User: Which surface does this antibody Fv cover on its target, a TF-B3 domain-containing protein from Salicaceae?

Target: MEQVAMEKALSKSDATNNRMELPMESLRNFPIPDGQNYFEFVAMDTVDRPWEFKVSTRNEGKYKKPWMSGQWGSYAHEKGLKKGDRVKLIMQVEGNGVRSYRITAERNLAMGIWIPVEDFAS

Starting Fv: VH: QVQLVQSGAEVKKPGASVKVSCKASGYTGTIGQINWMRQAPGQGLEWMGWILLSDGDATYADKFQGRVTFTLDTSISTAYMELSRLRSDDTAVYYCARAIEDDDDDDPVKQIWGQGTLVTVSS VL: DVVMTQSPLSLPVTLGQPASISCRSSQSVLYRNRFNFLHWYLQKPGQSPQLLIYLASNRASGVPDRFSGSGSGTDFTLKISRVEAEDVGVYYCMQTFELPATFGQGTKLEIK

This is the structural model for those sequences.
């Protein structure tokens, strides 16, 4: 069963840096194992290319501040992502409990019409 | 149901400013943009720019750069357009618009426009 | 700026008959050989504009299937297979390929 694990409109920093800030409510979909502060996973893009990502938390005083790194910078650069682009991570829980992830990116041009910023598999 | 309700008509003198509000009732999502258009009497539509709902960053058509400012007050689900140094050729109906995604499958885009705000600039 | 040119500017149509409106852009609005950033709007008398067709050929939510869009690059057509009284108004094409987004000058559809 597919569900949206994370959806965000990118900030300028998200689009230009090697990591993006993860929405706090999304963290539940990236289960960090006990004893560490990160969760690694692979997401397939719209042409079935795998991308390795890492969701991690940073203790800043009394608050966690989650971000996604790994191949984020490479993904953002290759797809030409910009501020305001929408990135979604779509999660499917398999029958054996294993999570699989897909990533999509869309651009909202004037008048709020979203288009994919990446090609589809042919 | 989502609606965009704009503030009432305004009459201004040249050189003044006007601030038009656009309030969303219902849906209050934080992804996407509010676009602003205007339509002079008896004429066609003109795009003025947009404001991003996520952080309030705005993009303006070059023609209006320096005279128009878009802002958001997310606490009351309201966008604003302020146009300064008004001229008689700024007389127009001003519209805000927003796209909304339906929850159905590959459902088509749904786009909502405010009812329009007439701004009359006369000496 | 991309100039959008509509034809005709006035379109009297007999109720129940088809109608066709042309829109031509001064440069291609085709993105990556896949998406035409060309949209069609209807402004009924006394109302705000409403989106009819987006990305050249997709009907917006709630738009009857008698409306269809076609074309690519610089040359686009809106068709109404059977005009109804509620279709009266001014039709605009709009491009969002390049900022500033721009509209055509409008086509006024009337029942004769």
């Amino acid at each position: 069963m597919e569900q949206v694990a994370m959806e965000k409109a990118l900030s300028k920093s998200d689009a230009t840096n090697n990591r993006m800030e993860l929405p706090m409510e999304s963290l539940r979909n990236f289960p960090i194992p006990d004893g560490q502060n990160y969760f690694e996973f692979v997401a397939m893009d719209t042409v079935d290319r795998p991308w390795e990502f890492k969701v991690s938390t940073r203790n800043e005083g009394k608050y966690k501040k989650p971000w996604m790194s790994g191949q984020w910078g490479s993904y953002a650069h290759e797809k030409g992502l910009k501020k305001g682009d929408r990135v979604k991570l779509i999660m499917q829980v398999e029958g054996n409990g294993v999570r699989s992830y897909r990533i999509t990116a869309e651009r909202n041009l004037a008048m709020g019409i979203w288009i994919p910023v990446e090609d589809f598999a042919s | 149901q989502v609606q965009l309700v704009q503030s009432g008509a305004e009459v201004k003198k040249p050189g003044a400013s006007v601030k038009v509000s656009c309030k969303a009732s219902g849906y209050t999502g934080t992804i996407g943009q509010i676009n602003w258009m205007r339509q002079a009497p008896g004429q066609g539509l003109e795009w003025m720019g947009w404001i991003l709902l996520s952080d309030g960053d705005a993009t303006y058509a070059d023609k209006f750069q320096g005279r128009v400012t878009f802002t958001l007050d997310t606490s009351i689900s309201t966008a604003y357009m302020e146009l300064s140094r008004l001229r008689s050729d700024d007389t127009a109906v001003y519209y805000c618009a927003r796209a909304i995604e339906d929850d159905d499958d590959d459902d088509p885009v749904k786009q909502i426009w405010g009812q329009g705000t007439l701004v009359t600039v006369s000496s | 700026d991309v100039v959008m040119t509509q034809s005709p500017l006035s379109l009297p149509v007999t109720l129940g008959q088809p109608a066709s409106i042309s829109c031509r852009s001064s440069q291609s609005v085709l993105y990556r050989n896949r998406f035409n950033f060309l949209h069609w709007y209807l402004q009924k008398p006394g109302q705000s504009p409403q989106l009819l067709i987006y990305l050249a050929s997709n009907r917006a939510s709630g738009v009857p299937d008698r409306f269809s869009g076609s074309g690519s690059g610089t040359d686009f057509t809106l068709k109404i297979s059977r005009v109804e009284a509620e279709d009266v108004g001014v039709y605009y094409c709009m491009q969002t390929f390049e900022l500033p987004a721009t509209f055509g000058q409008g086509t006024k559809l009337e029942i004769k």

Model: It mainly covers target residues Arg107 to Glu118, where two strands flank a turn at Ala110 and Met111, along with nearby Glu7 to Ala9, Lys83, Arg86 and Lys88. All structures and binding effects here are computed rather than measured. HC and LC mark the binder's heavy and light chains, each numbered sequentially.

User: True or false: LC Arg34→Gln would cost the binder some binding.

Model: True, predicted binding falls. The arginine lightly brushes target Asp119 and Phe120, and the glutamine variant cannot be placed reliably. A positive charge may help near that aspartate.

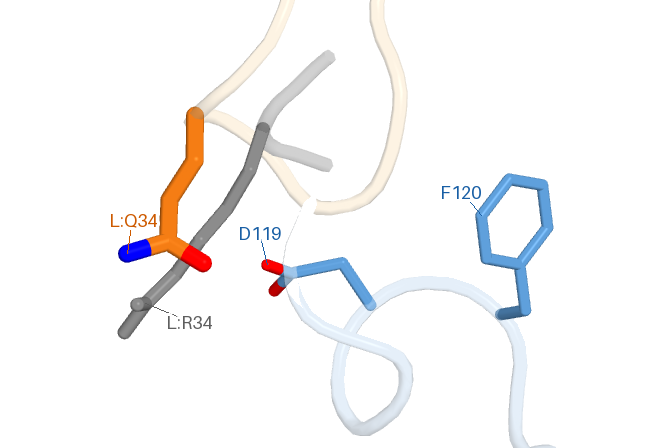
LC Arg34→Gln beside target Asp119 and Phe120, with the old side chain gray, the new one orange and target residues blue. In every panel, a dashed line is a polar contact in that particular model; the text follows the consensus of the predictions, so the two can differ.

User: Assume HC Asp57→Ser + HC Ala99→Asp were introduced. Is binding predicted to drop?

Model: Yes, sharply. HC Asp57 forms a salt bridge with target Lys83, and HC Ala99 rests against target Gly112. The variant yields no trustworthy complex. Losing the bridge or burying a carboxylate could each hurt, and this trial cannot separate them.

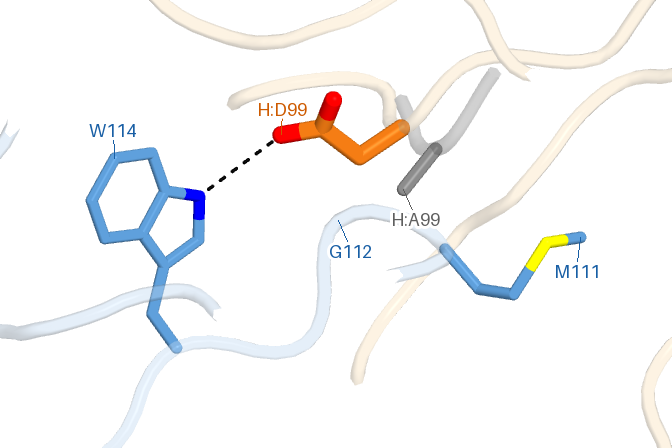
HC Ala99→Asp with target Met111, Gly112 and Trp114.

User: Should HC Asn35→Ser + LC Thr96→Gln go into the affinity-maturation round?

Model: No; the pair is predicted to undermine binding severely. HC Asn35 touches target Met111 and hydrogen-bonds to its backbone, while LC Thr96 meets target Ala110. The new arrangement is uncertain: serine may be too short, glutamine too long, or both.

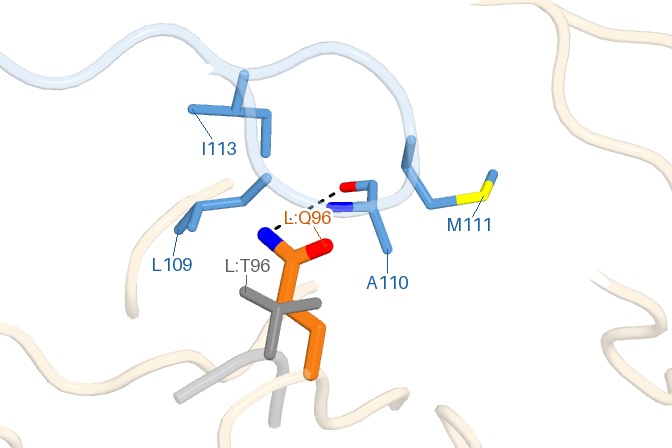
LC Thr96→Gln with target Leu109, Ala110, Met111 and Ile113.

User: True or false: LC Thr96→Ala + LC Phe97→Leu would weaken binding.

Model: False; predicted binding improves, and this becomes the parent sequence. LC Ala96 keeps threonine's contact with target Ala110, and LC Leu97 grazes target Leu109, where phenylalanine has no lasting contact. HC Gln33 gains a hydrogen bond to the target Gly112 backbone, though HC Gln111 stops packing against target Met111. A slimmer loop may seat the turn better, but neither mutation can take the credit alone.

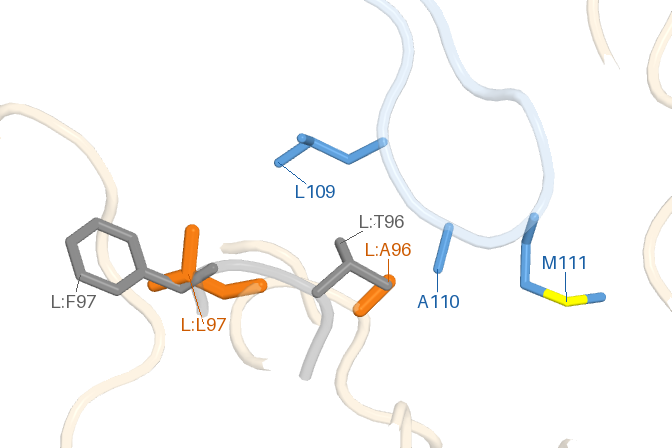
LC Thr96→Ala + LC Phe97→Leu with target Leu109, Ala110 and Met111.

User: Assume LC Leu97→Asp were introduced. Is binding predicted to drop?

Model: Yes, steeply. The light touch on target Leu109 disappears, LC Ala96 loses target Ala110, and LC Leu55 loses target Ile113. A new salt bridge from LC Arg34 to target Asp119 does not compensate. Charge probably suits this hydrophobic neighborhood poorly.

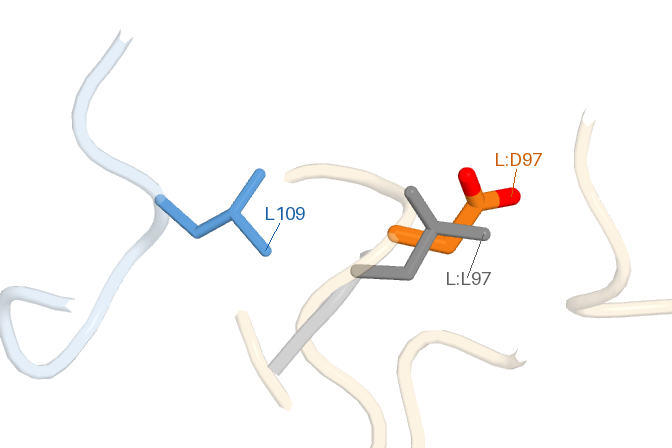
LC Leu97→Asp with target Leu109.

User: Should HC Ile31→Leu go into the maturation round?

Model: No; it is expected to weaken binding. Both side chains lie against target Glu7, Lys8, Ala9 and Arg86, but leucine misses target Trp114. Isoleucine's branching close to the backbone may fit that surface better.

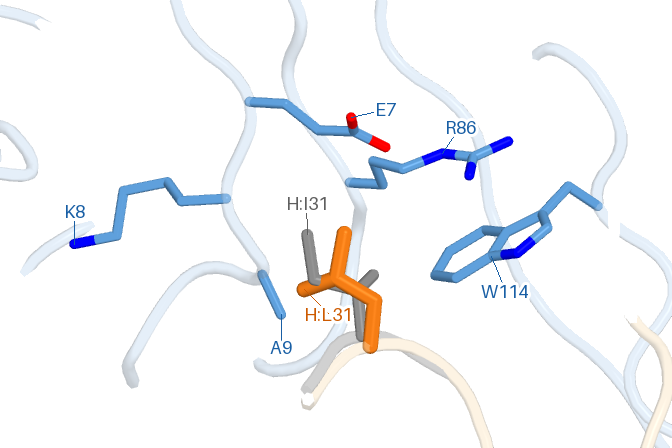
HC Ile31→Leu with target Glu7, Lys8, Ala9, Arg86 and Trp114.

User: True or false: HC Ala97→Ile would cost some binding.

Model: False; modelled binding is about the same, and the parent sequence stays. Isoleucine turns a marginal contact with target Met111 into real packing, while LC Tyr54 loses target Ile113. The two effects may cancel.

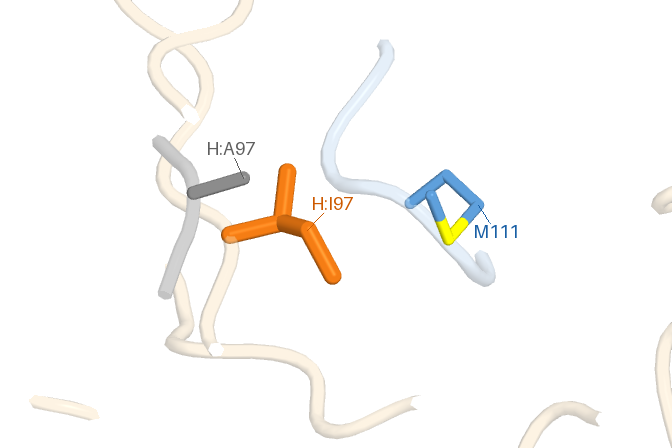
HC Ala97→Ile with target Met111.

User: Suppose LC Ala101→Ile were introduced. Does predicted binding drop?

Model: Yes, greatly. Alanine just reaches target Ala110, and with isoleucine no dependable binding geometry emerges. There may be too little room for a larger side chain beside the turn.

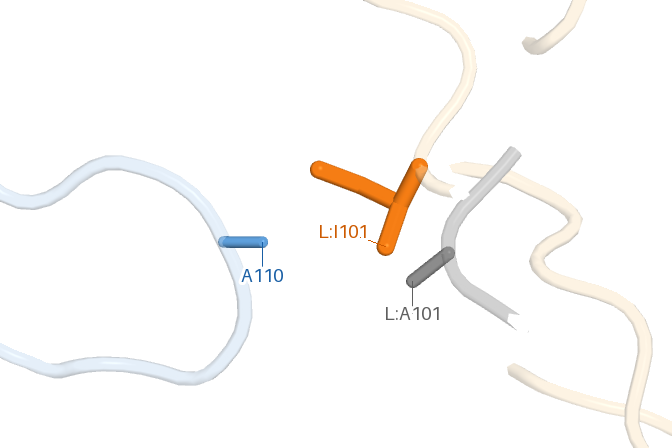
LC Ala101→Ile with target Ala110.

User: Should HC Ala99→Val be included?

Model: Yes; it is predicted to boost binding and joins the parent sequence. Like alanine, valine sits against target Gly112. HC Gln33 gives up its packing there, and LC Phe35 picks up target Phe120. Glycine has no side chain, so valine plausibly fills spare room above it.

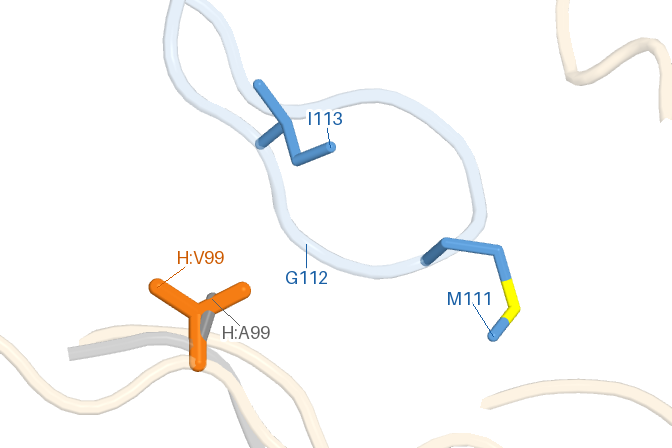
HC Ala99→Val with target Met111, Gly112 and Ile113.

User: True or false: LC Leu55→Tyr would cost some binding.

Model: True, computed binding declines. Tyrosine keeps leucine's contacts with target Ile113 and Ile115 and adds hydrogen bonds to the backbone of target Ile113 and Trp114. Packing also grows elsewhere, but the salt bridge from HC Asp105 to target Lys88 goes. These mostly favorable changes do not readily explain the decline.

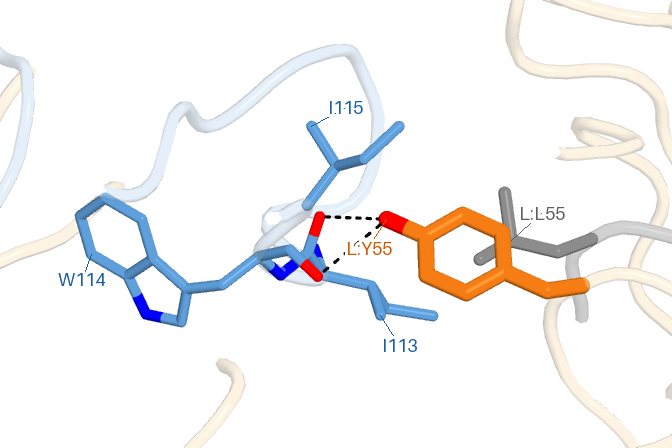
LC Leu55→Tyr with target Ile113, Trp114 and Ile115.

User: Assume HC Trp50→Met were introduced. Is binding predicted to drop?

Model: No, it is predicted to stay level, so tryptophan remains. Either residue covers target Ala110, suggesting that a nonpolar surface suffices without a ring. Among other shifts, HC Gln33 gains a hydrogen bond to the target Met111 backbone, while HC Asp105 loses target Lys88.

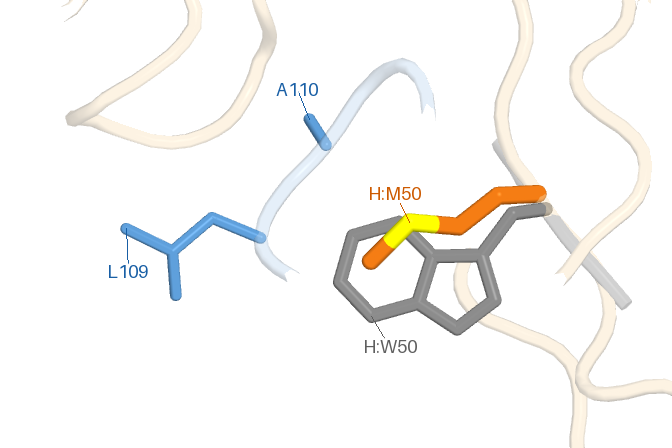
HC Trp50→Met with target Leu109 and Ala110.

User: Should LC Arg34→Lys go into the round?

Model: It is optional; predicted binding hardly changes, and the mutation is not carried forward. In this parent sequence arginine has no persistent target contact, whereas lysine leans on target Phe120. Since lysine is tolerated and glutamine is not, positive charge may be what matters.

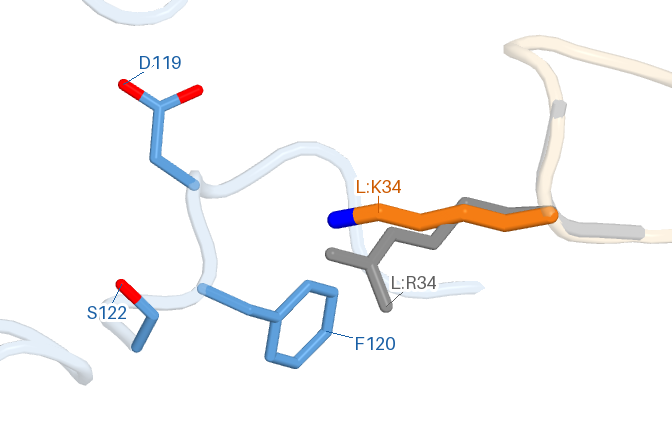
LC Arg34→Lys with target Asp119, Phe120 and Ser122.

User: True or false: LC Ala101→Leu would weaken binding.

Model: True, and the predicted loss is large. The faint contact moves from target Ala110 to Met111. HC Gln33 and HC Asn35 lose their hydrogen bonds to the backbone of target Leu109 and Met111, respectively, and HC Trp47 loses target Ala110. As with isoleucine, added bulk seems to crowd the turn.

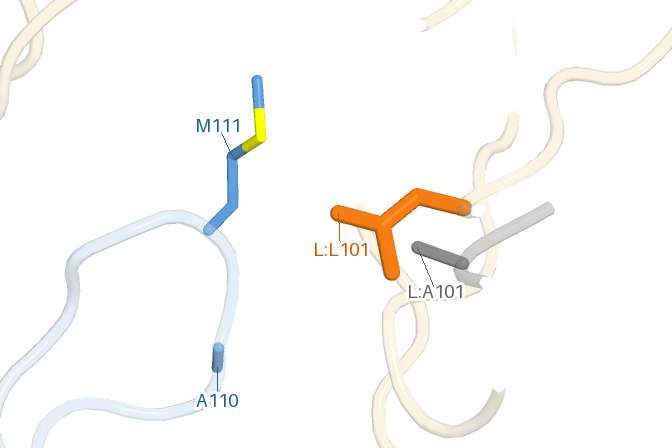
LC Ala101→Leu with target Ala110 and Met111.

User: With LC His39→Phe, is binding predicted to drop?

Model: Yes, it is predicted to fall. Both rings contact target Ile113, but LC Phe35 loses target Pro116 and Phe120, and HC Asp105 loses its bridge to target Lys88. The larger, nonpolar ring may nudge its neighbors out of position.

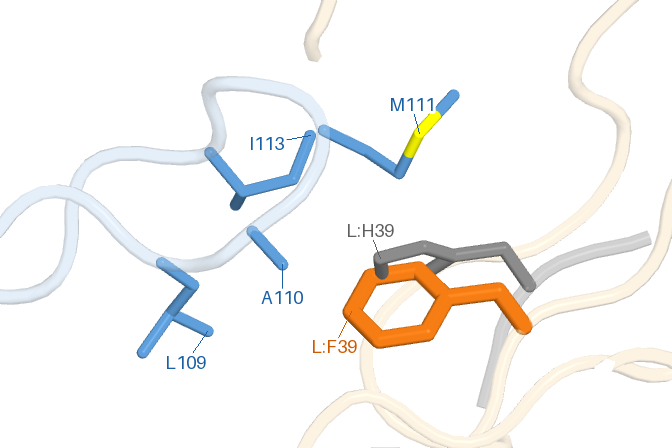
LC His39→Phe with target Leu109, Ala110, Met111 and Ile113.

User: Should HC Gly32→Leu + LC Phe35→Val go into the round?

Model: No; modelled binding is far weaker. HC Gly32 skims target Asn108 and Trp114, while LC Phe35 spans target Ile115, Pro116 and Phe120. The variant's placement is unresolved, so crowding by leucine and lost aromatic coverage both remain possible causes.

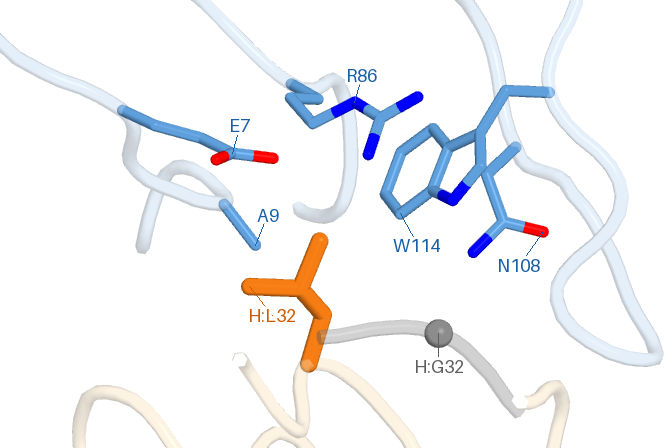
HC Gly32→Leu with target Glu7, Ala9, Arg86, Asn108 and Trp114.

User: True or false: LC Phe37→Ile would cost some binding.

Model: False; it gains predicted binding and enters the parent sequence. Isoleucine retains phenylalanine's contacts with target Leu109 and Ile115, while LC Phe35 lets go of target Phe120. A compact aliphatic group may nest better here, although the contacts alone do not explain the gain.

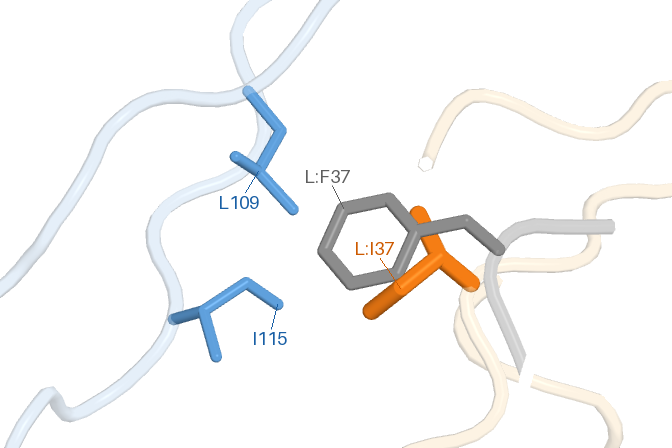
LC Phe37→Ile with target Leu109 and Ile115.

User: Assume LC Ala96→Trp were introduced. Is binding predicted to drop?

Model: Yes, by a wide margin. Alanine meets only target Ala110, and tryptophan adds target Leu109 and Met111. However, HC Gln33 loses its hydrogen bonds to the backbone of target Leu109 and Gly112, and HC Asn35 its bond to target Met111. The big ring probably pushes the turn off these polar anchors.

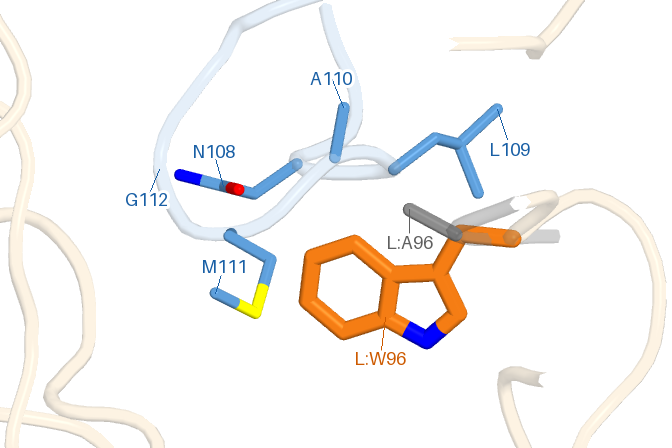
LC Ala96→Trp with target Asn108 through Gly112.

User: Which design comes out best overall?

Model: The one carrying HC Ala99→Val + LC Phe37→Ile + LC Thr96→Ala + LC Phe97→Leu. It is predicted to bind far better than the starting Fv, with a confidently modelled interface.

Final Fv: VH: QVQLVQSGAEVKKPGASVKVSCKASGYTGTIGQINWMRQAPGQGLEWMGWILLSDGDATYADKFQGRVTFTLDTSISTAYMELSRLRSDDTAVYYCARVIEDDDDDDPVKQIWGQGTLVTVSS VL: DVVMTQSPLSLPVTLGQPASISCRSSQSVLYRNRFNILHWYLQKPGQSPQLLIYLASNRASGVPDRFSGSGSGTDFTLKISRVEAEDVGVYYCMQALELPATFGQGTKLEIK

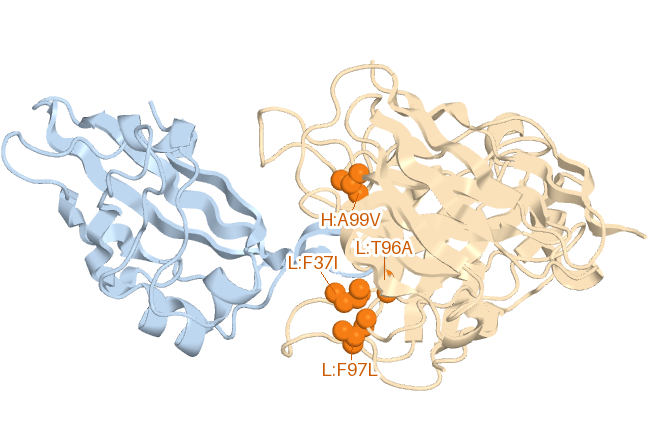
The whole final complex, with the target pale blue, the binder pale orange and side chains that differ from the start as orange spheres.

User: What does this target want from a binder?

Model: The predictions favor a snug pocket around target Leu109 to Gly112. The amides of HC Gln33, HC Asn35 and HC Gln111 hydrogen-bond to its backbone. HC Met37, HC Trp113 and LC Met94 surround target Met111, while HC Trp47 and either tryptophan or methionine at HC 50 cover target Ala110. Alanine is favored at LC 96 and LC 101, valine at HC 99, and leucine over aspartate at LC 97.

Along the strands, they favor isoleucine at HC 31 and LC 37, leucine at LC 55 and histidine at LC 39, with LC Phe35 over target Ile115 and Pro116. At the rim, acidic HC Asp55 and HC Asp57 pair with target Lys83, HC Glu101 with target Arg86, and HC Asp105 with target Lys88, while LC 34 appears to prefer a positive charge.

They disfavor bulk at LC 96 or LC 101, negative charge beside the hydrophobic turn, and extra packing that comes at the expense of hydrogen bonds to the turn's backbone.